# Fitting a nanobody to a helical face of immunity protein 51

A protein surface that mixes nonpolar and charged groups poses a problem of balance. A binder can gain by covering the nonpolar groups, but it pays for any charge or hydrogen-bonding group that it strips of water and leaves without a partner. The site considered here, on immunity protein 51 of a polymorphic toxin system from Acidipropionibacterium, was such a surface: mostly helical, with aromatic rings, prolines and leucines lying among acidic and basic side chains.

Target sequence: MTEPITVIDFDGGSSVNFDAGTHPADTAVRAAGHEPNGYFWEGLVQYAFPGAEALEMDSEADMFSATGDRAVLEKLAPWLDALLADPDRVSALISQADSDGVEFDD

Starting nanobody (VHH) sequence: QVQLVESGGGLVQPGGSLRLSCAASGFTFSLRIMNWVRQPPGKGLEWVSAIDSLLGYTYYADSVEGRFTIIRDNDKKMVYLQMTSLKTEDTAVYYCARVKLAENFRNAGFIPPEGQGTQVTVSS

Predicted starting complex, target first:
């Protein structure tokens, strides 16, 4: 299990970040034909996390990154911990997103 | 086929309470964000509340926060909206929706509701 995801405070705001490619759920992402990079996780968060609309995403291939309202980020961090540890849920969410016509930028 | 069936609306006095229900079928309910949206008379669609599928976090529009509570029951495939301290401004047809209505999302807010809705009328 990797380190818990936390909200990072800095001058001018708050962020949630995590390194891509190091999580149990990565196997489900690859099995679904996607790459578990920062762009993929950004797309899945925008699809499945209701608070995502209040956030600004600035991910890269090797890192997910979101900035925004601290209260929203405090919900996002444990939500991501739960998601990244759960390959079966990620597999089901990708299948659902595919049937909704969602395209990932991975 | 997806079905969302709303019920529990009615005529109520200001300050009153109602509980709306939404029965869902035809999709994997436990994985879906569920929403309540409403259409006031002479209106556009207005997002009211959402409940997340992973950790059960709840979200509310500013106009209803503190008065409305969204609840889901994955075993029964039901979403509820408990409304209290109702105001005349809450008069609307209420719909549940599995599609995220983008209050802050300019390009996604126009997907029509999937159910028939339930009328709530708050009037003296």
């Amino acid at each position: 299990m990797t380190e818990p995801i936390t909200v990072i405070d800095f001058d001018g705001g708050s962020s949630v970040n995590f390194d891509a490619g190091t999580h149990p759920a990565d196997t489900a992402v690859r099995a679904a034909g996607h790459e578990p990079n920062g762009y993929f996780w950004e797309g899945l968060v925008q699809y499945a996390f209701p608070g995502a609309e209040a956030l600004e995403m600035d991910s890269e291939a090797d890192m997910f990154s979101a900035t925004g309202d601290r209260a929203v980020l405090e919900k996002l961090a444990p939500w991501l911990d739960a998601l990244l540890a759960d390959p079966d849920r990620v597999s089901a969410l990708i299948s659902q997103a595919d049937s909704d016509g969602v395209e990932f930028d991975d | 086929q997806v079905q969302l069936v709303e019920s529990g609306g009615g005529l109520v006095q200001p300050g009153g309470s109602l509980r709306l229900s939404c029965a869902a079928s035809g999709f994997t309910f436990s994985l879906r964000i569920m929403n309540w949206v409403r259409q006031p008379p002479g209106k556009g669609l207005e997002w009211v509340s959402a409940i997340d599928s992973l950790l059960g976090y709840t979200y509310y529009a500013d106009s209803v926060e503190g008065r409305f509570t969204i609840i889901r029951d994955n075993d029964k495939k039901m979403v509820y909206l408990q409304m209290t301290s109702l105001k005349t401004e809450d008069t609307a047809v209420y719909y549940c929706a599995r599609v995220k209505l983008a209050e802050n999302f300019r390009n996604a807010g126009f997907i029509p509701p999937e159910g028939q809705g339930t009328q709530v009328t708050v009037s003296s």

Residues are numbered sequentially along each chain, not by an antibody scheme. All structures and all gains or losses in binding were computed, and none was checked by experiment.

In the starting model, binder residues 31 to 33 and a stretch from 52 to 59 made most of the interface, reaching target residues that included P50, K75, W79 and R89. Each candidate carried one replacement in the template, meaning the best design up to that point, and was compared with it.

## Candidate 1: Y57->L

Binder Y57 lay against target F49, K75 and W79 and formed a hydrogen bond to the K75 backbone. With leucine in its place, predicted binding was about the same, and the template was kept. L57 still touched K75 and W79, while binder Y59 picked up F49 and binder K100 formed a salt bridge with target E53. The tyrosine's hydrogen bond thus appeared dispensable, perhaps because these new contacts compensated.

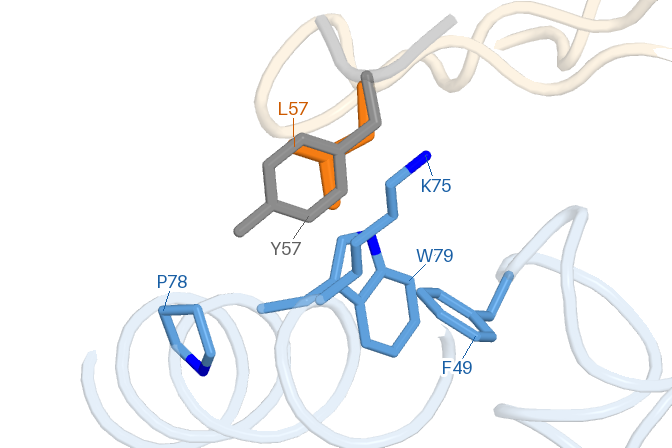
Y57->L is shown with the old side chain in gray, the new one in orange, and target F49, K75, P78 and W79 in blue. Throughout, dashed lines are the polar contacts of just the one model drawn; the description keeps to bonds found in a majority of the models.

## Candidate 2: I33->R

Arginine replaced binder I33, which rested on target A48 and P50. The predicted effect was negative, so isoleucine stayed. The model could not place this candidate reliably, leaving its contacts unknown. A long, charged side chain was plausibly a poor match for the small nonpolar patch that alanine and proline offered.

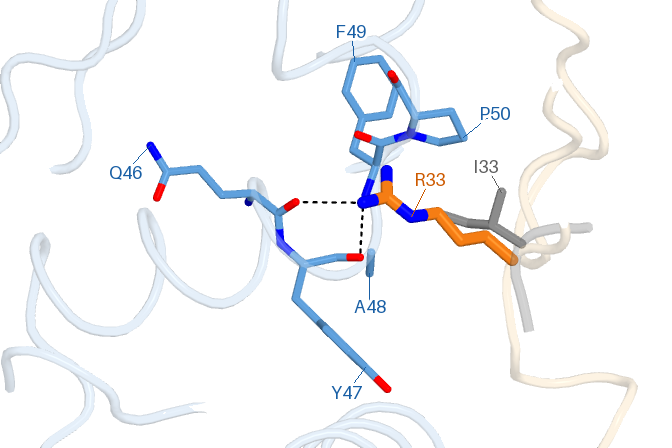
I33->R is shown beside target residues Q46 through P50.

## Candidate 3: Y59->Q

Binder Y59 touched target P50, G51 and K75. Changing it to glutamine made the nanobody less likely to bind, by the model, and the replacement was dropped. No dependable structure emerged. Aromatic rings often stack well against proline, so the loss of that flat surface was one possible cause.

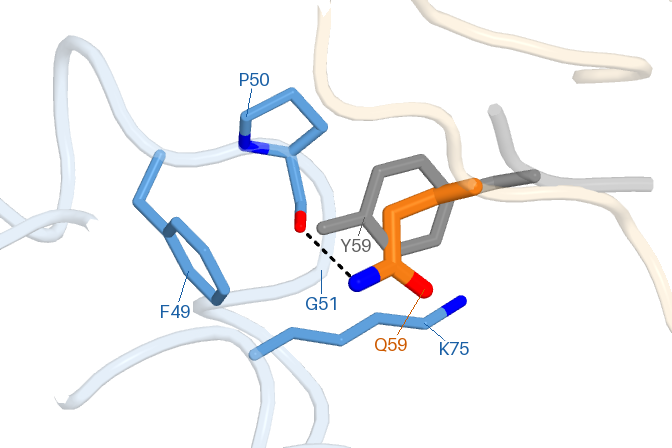
Y59->Q is shown with target F49, P50, G51 and K75.

## Candidate 4: L101->Y

Binder L101, in the nanobody's third binding loop, had no consistent contact with the target and was replaced by tyrosine. The predicted effect was strongly positive, and this candidate became the template.

Y101 lay against target Y47 and V102, suggesting that the longer aromatic side chain reached a nonpolar surface that leucine had missed. The interface also changed farther away. Binder L31 gained contact with target L93, and binder S53 formed hydrogen bonds to target R89, although binder Y59 lost target G51. Part of the benefit may therefore have come from better seating of the whole nanobody.

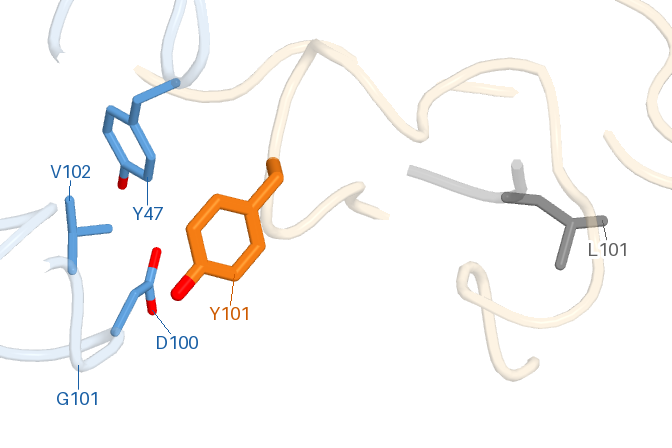
L101->Y is shown near target Y47, D100, G101 and V102, with the old binder laid onto the new pose.

## Candidate 5: D52->M

Binder D52 touched target P50 and accepted a hydrogen bond from target W79. Methionine at this position had a large negative effect on predicted binding and was rejected. The resulting complex was too uncertain to interpret. Methionine is longer than aspartate and lacks its carboxylate, so either crowding or lost polar interactions could have been responsible.

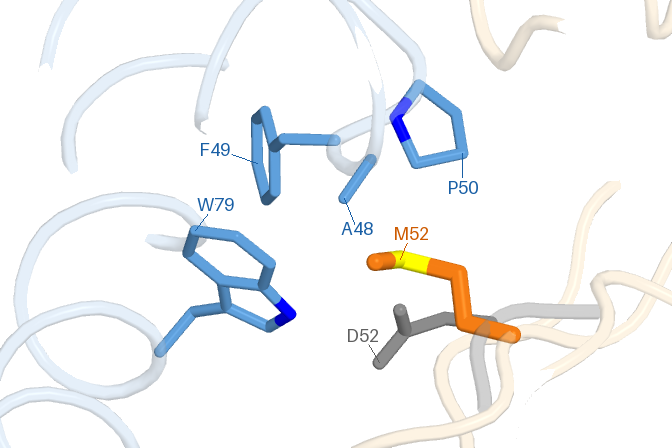
D52->M is shown with target A48, F49, P50 and W79.

## Candidate 6: L54->F

Phenylalanine replaced binder L54, which sat among target W79, A82, L83 and R89. The predicted effect was neutral, and the template retained leucine. F54 met the same residues, but binder L31 lost target R89 and binder D52 lost its hydrogen bond to W79. The patch seemed to accept a larger nonpolar group, with any gain perhaps offset by disturbance of its neighbors.

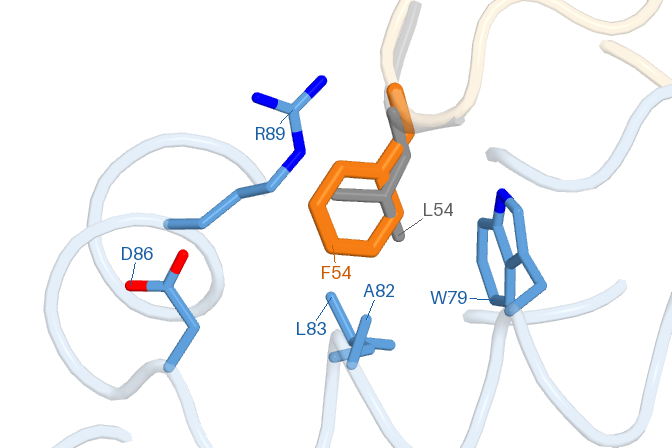
L54->F is shown among target W79, A82, L83, D86 and R89.

## Candidate 7: F105->L

Binder F105 covered target P50 and E53. The candidate with leucine there was about as likely to bind, by the model, and was not adopted. L105 only grazed those residues, and binder L31 lost contact with target Q96. Close packing by the ring at position 105 apparently contributed little.

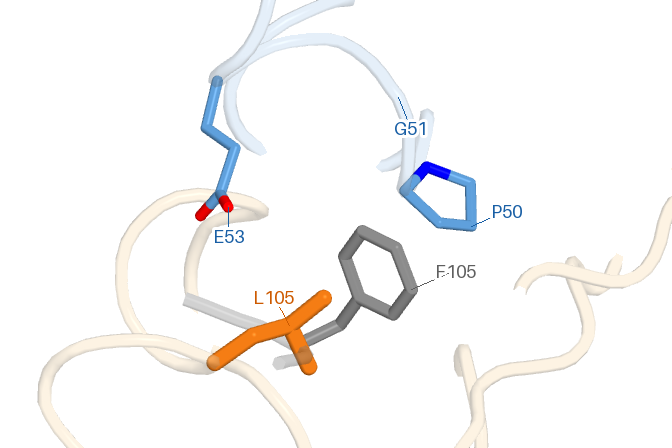
F105->L is shown next to target P50, G51 and E53.

## Candidate 8: I33->T

In this template, binder I33 rested on target P50. Replacing it with threonine made binding much less likely, by the model, so isoleucine was again retained. The candidate had no trustworthy placement on the target. Threonine branches as isoleucine does but is smaller and bears a hydroxyl. Taken with the arginine result, this suggested a need for a medium-sized nonpolar side chain.

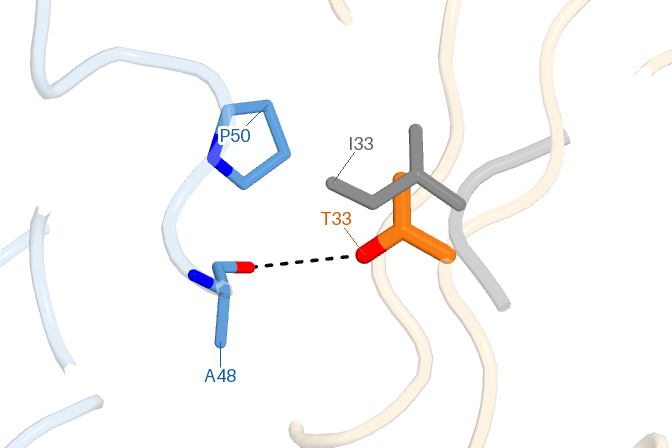
I33->T is shown with target A48 and P50.

## Candidate 9: S53->G

Binder S53 made both backbone and side-chain hydrogen bonds with target R89. When it became glycine, the predicted effect was negative, and serine was kept. G53 held no lasting contact, binder S30 lost its backbone hydrogen bond to R89, and target Q96 lost its packing with binder L31 and its hydrogen bond with binder R32. Removing the hydroxyl and freeing the backbone probably loosened this whole region.

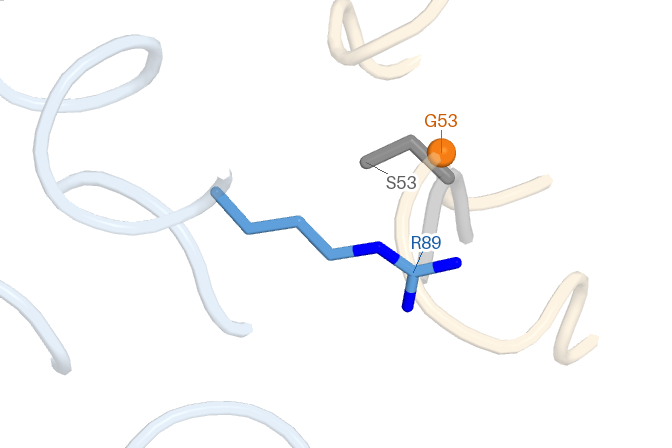
S53->G is shown beside target R89.

## Candidate 10: L31->I

Binder L31, in contact with target R89, A92, L93 and Q96, was exchanged for its isomer isoleucine. Predicted binding was essentially unchanged, and the template stood. I31 gave up R89 but kept the others. This stretch of target helix seemed tolerant of where an aliphatic side chain branched.

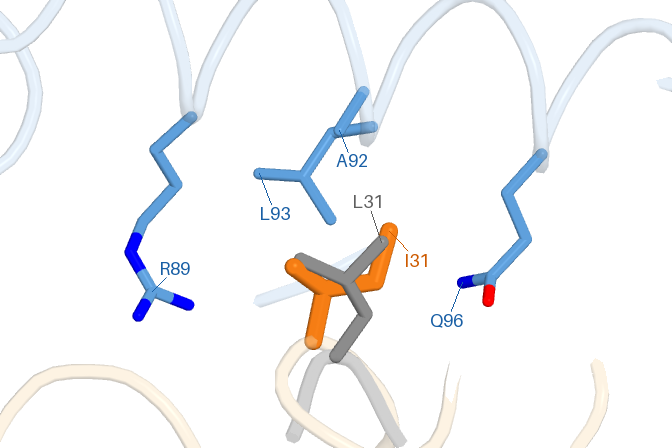
L31->I is shown against target R89, A92, L93 and Q96.

## Candidate 11: D52->S

Serine replaced binder D52, the residue that touched target P50 and hydrogen-bonded to target W79. The candidate was less likely to bind, by the model, and was set aside. S52 kept P50 but lost the bond to W79. Also lost were a hydrogen bond from binder S53 to target R89, the contact of binder Y57 with target F49, and the backbone bond between binder E103 and target Q46.

The W79 bond had disappeared without a net penalty in L54->F, so it was unlikely to be the whole explanation. Aspartate may have organized the surrounding interface in a way that neither serine nor methionine could.

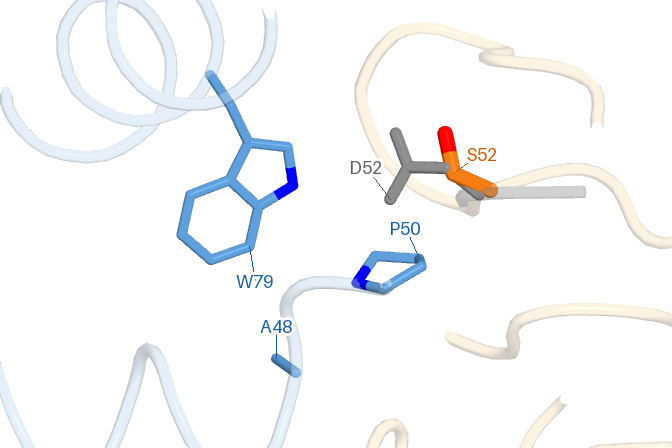
D52->S is shown with target A48, P50 and W79.

## Candidate 12: Y57->E

Binder Y57, lying against target F49, K75 and W79 and bonded to the K75 backbone, was changed to glutamate. The predicted effect was negative, and tyrosine remained. E57 made only marginal contact with K75 and formed no salt bridge, despite the opposite charges. Since leucine had been tolerated, the likely cost was the loss of nonpolar packing.

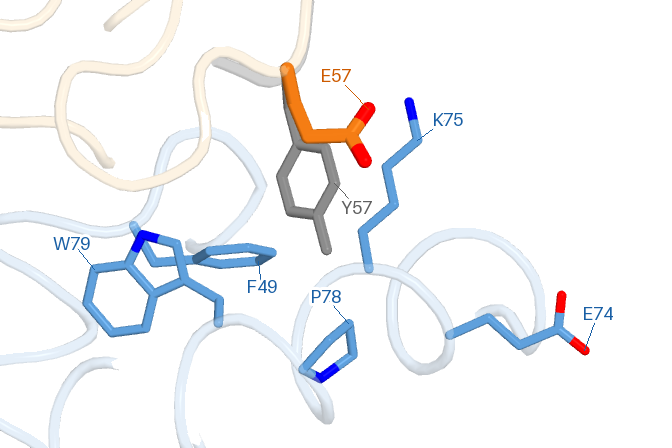
Y57->E is shown near target F49, E74, K75, P78 and W79.

## Candidate 13: E103->I

Binder E103 touched target Q46 and E53, and its backbone was hydrogen-bonded to that of Q46. Isoleucine made the nanobody more likely to bind, by the model, and joined Y101 in the template. I103 preserved those interactions and added contact with target A52. The replacement probably helped by extending the nonpolar packing and by removing a negative charge from beside the acidic E53.

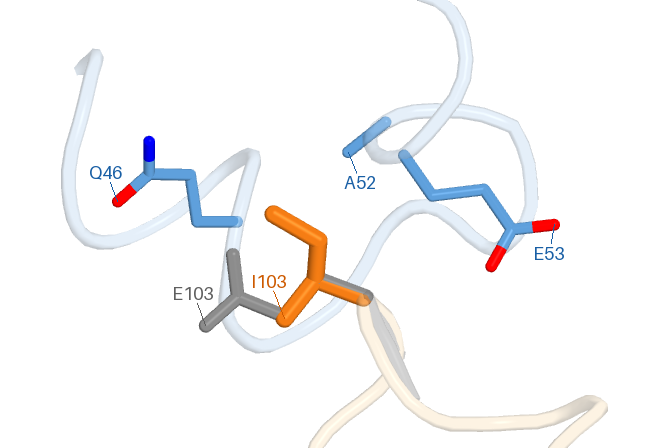
E103->I is shown with target Q46, A52 and E53.

## Candidate 14: N104->E

Binder N104 had touched target E53 in the starting model but had no persistent contact in the current template. Its replacement by glutamate had a positive predicted effect and was carried forward. E104 likewise found no stable partner on the target. Target P50 gained contact with binder A102 and lost it with binder D52, hinting at a small loop adjustment, but the contacts did not explain the improvement.

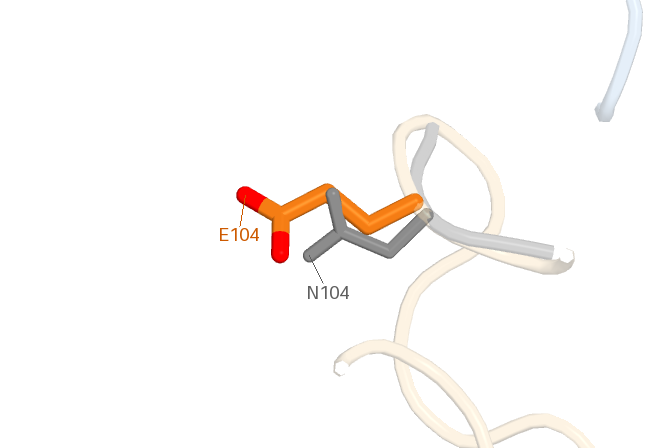
N104->E is shown with no target residue close enough to be drawn.

## Candidate 15: Y57->W

Tryptophan replaced binder Y57, which still contacted target F49, K75 and W79 and bonded to the K75 backbone. By the model, binding became less likely, so the template was unchanged. W57 kept the hydrogen bond and the K75 contact but lost F49 and W79, while binder Y59 gained K75. The larger ring apparently fitted poorly. Across tyrosine, leucine, glutamate and tryptophan, the outcome followed packing against W79 more closely than it followed the hydrogen bond.

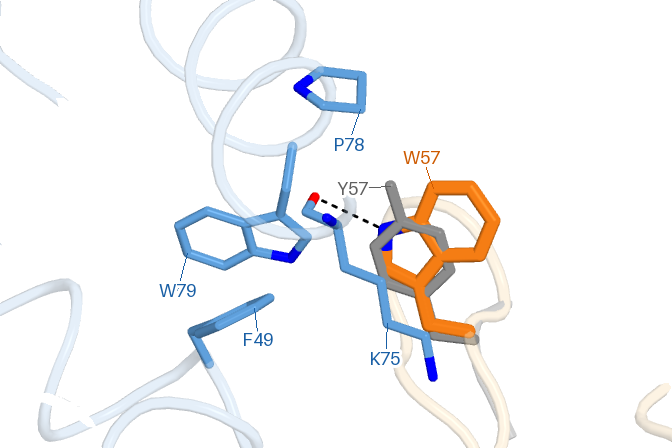
Y57->W is shown with target F49, K75, P78 and W79.

## Candidate 16: A102->F

Binder A102 nestled against target A48, F49 and P50, with a hydrogen bond joining its backbone to that of target Y47. For phenylalanine, the predicted effect was strongly negative, and alanine stayed.

F102 made no consistent target contact, and the nanobody shifted. Binder A50 and D52 now touched target P50, and binder Y59 touched target F49, but binder S30 lost its bond to target R89 and binder L31 left target A92 and L93. Where the backbones approached so closely, there was probably room for a methyl group but not a ring.

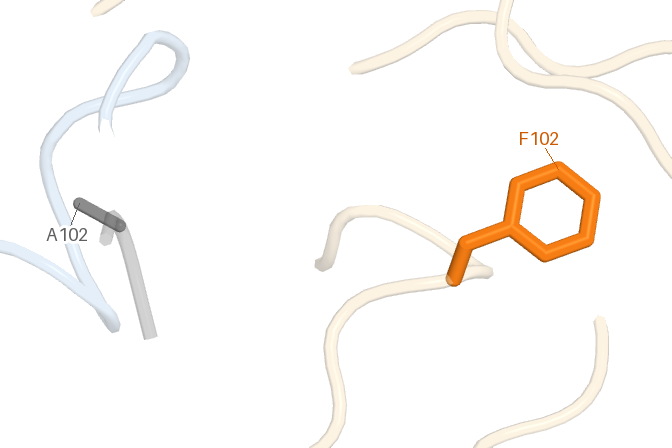
A102->F is shown with the old binder laid onto the new pose and no target residue near enough to be drawn.

## Candidate 17: R32->Y

Binder R32 formed a salt bridge with target D100 and both touched and hydrogen-bonded to target Q96. With tyrosine there, the candidate was far less likely to bind, by the model, and was discarded. Y32 kept only the packing against Q96. Binder L31, D52 and Y59 gained contact with target Q96, P50 and K75, respectively, while binder A102 lost P50. The added packing apparently could not make up for arginine's charge pairing and hydrogen bond.

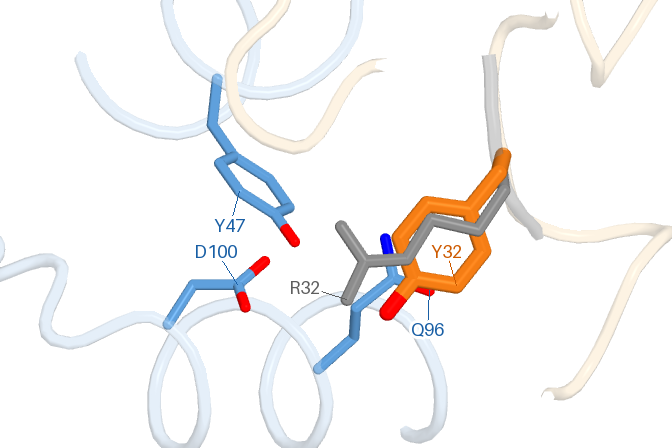
R32->Y is shown with target Y47, Q96 and D100.

## The design with L101->Y, E103->I and N104->E

Candidate 14 was the best design overall. By the model, it was far more likely to bind than the starting nanobody, and its interface was predicted with confidence. All three retained replacements lay in the third binding loop, with L101->Y giving the largest step.

Final sequence: QVQLVESGGGLVQPGGSLRLSCAASGFTFSLRIMNWVRQPPGKGLEWVSAIDSLLGYTYYADSVEGRFTIIRDNDKKMVYLQMTSLKTEDTAVYYCARVKYAIEFRNAGFIPPEGQGTQVTVSS

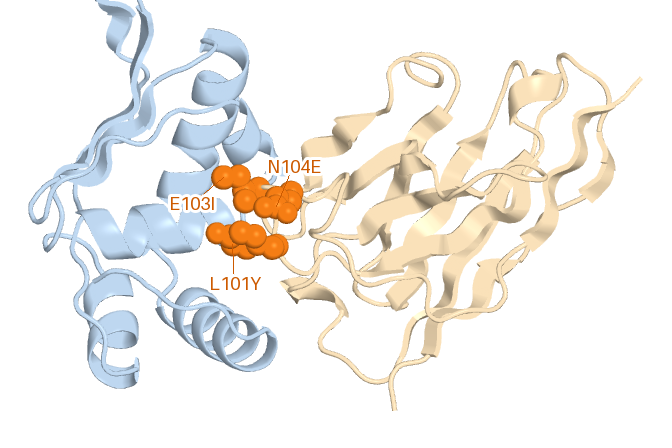
The whole final complex is shown with the target in pale blue, the binder in pale orange, and the side chains that differ from the start as orange spheres.

## What this target wants from a binder

The predictions favored nonpolar side chains sized to their sites: binder I33 on target A48 and P50, and binder L54, L55 and Y57 around target W79. Phenylalanine at binder position 54 and leucine at 57 were tolerated, as was isoleucine at 31, against target A92 and L93. Tyrosine was preferred to glutamine at 59.

Along target Q46 to E53, they favored backbone hydrogen bonds from binder positions 102 and 103, with a small residue at 102, tyrosine at 101 and isoleucine at 103. Glutamate at 104 helped for reasons that remained unclear, and 105 accepted either phenylalanine or leucine.

The favored polar residues were binder R32 facing target Q96 and D100, binder D52 beside target W79, and binder S53 bonded to target R89. The predictions argued against giving these up, against polar or charged groups at binder position 33, against glutamate or tryptophan at 57, and against bulk at 102.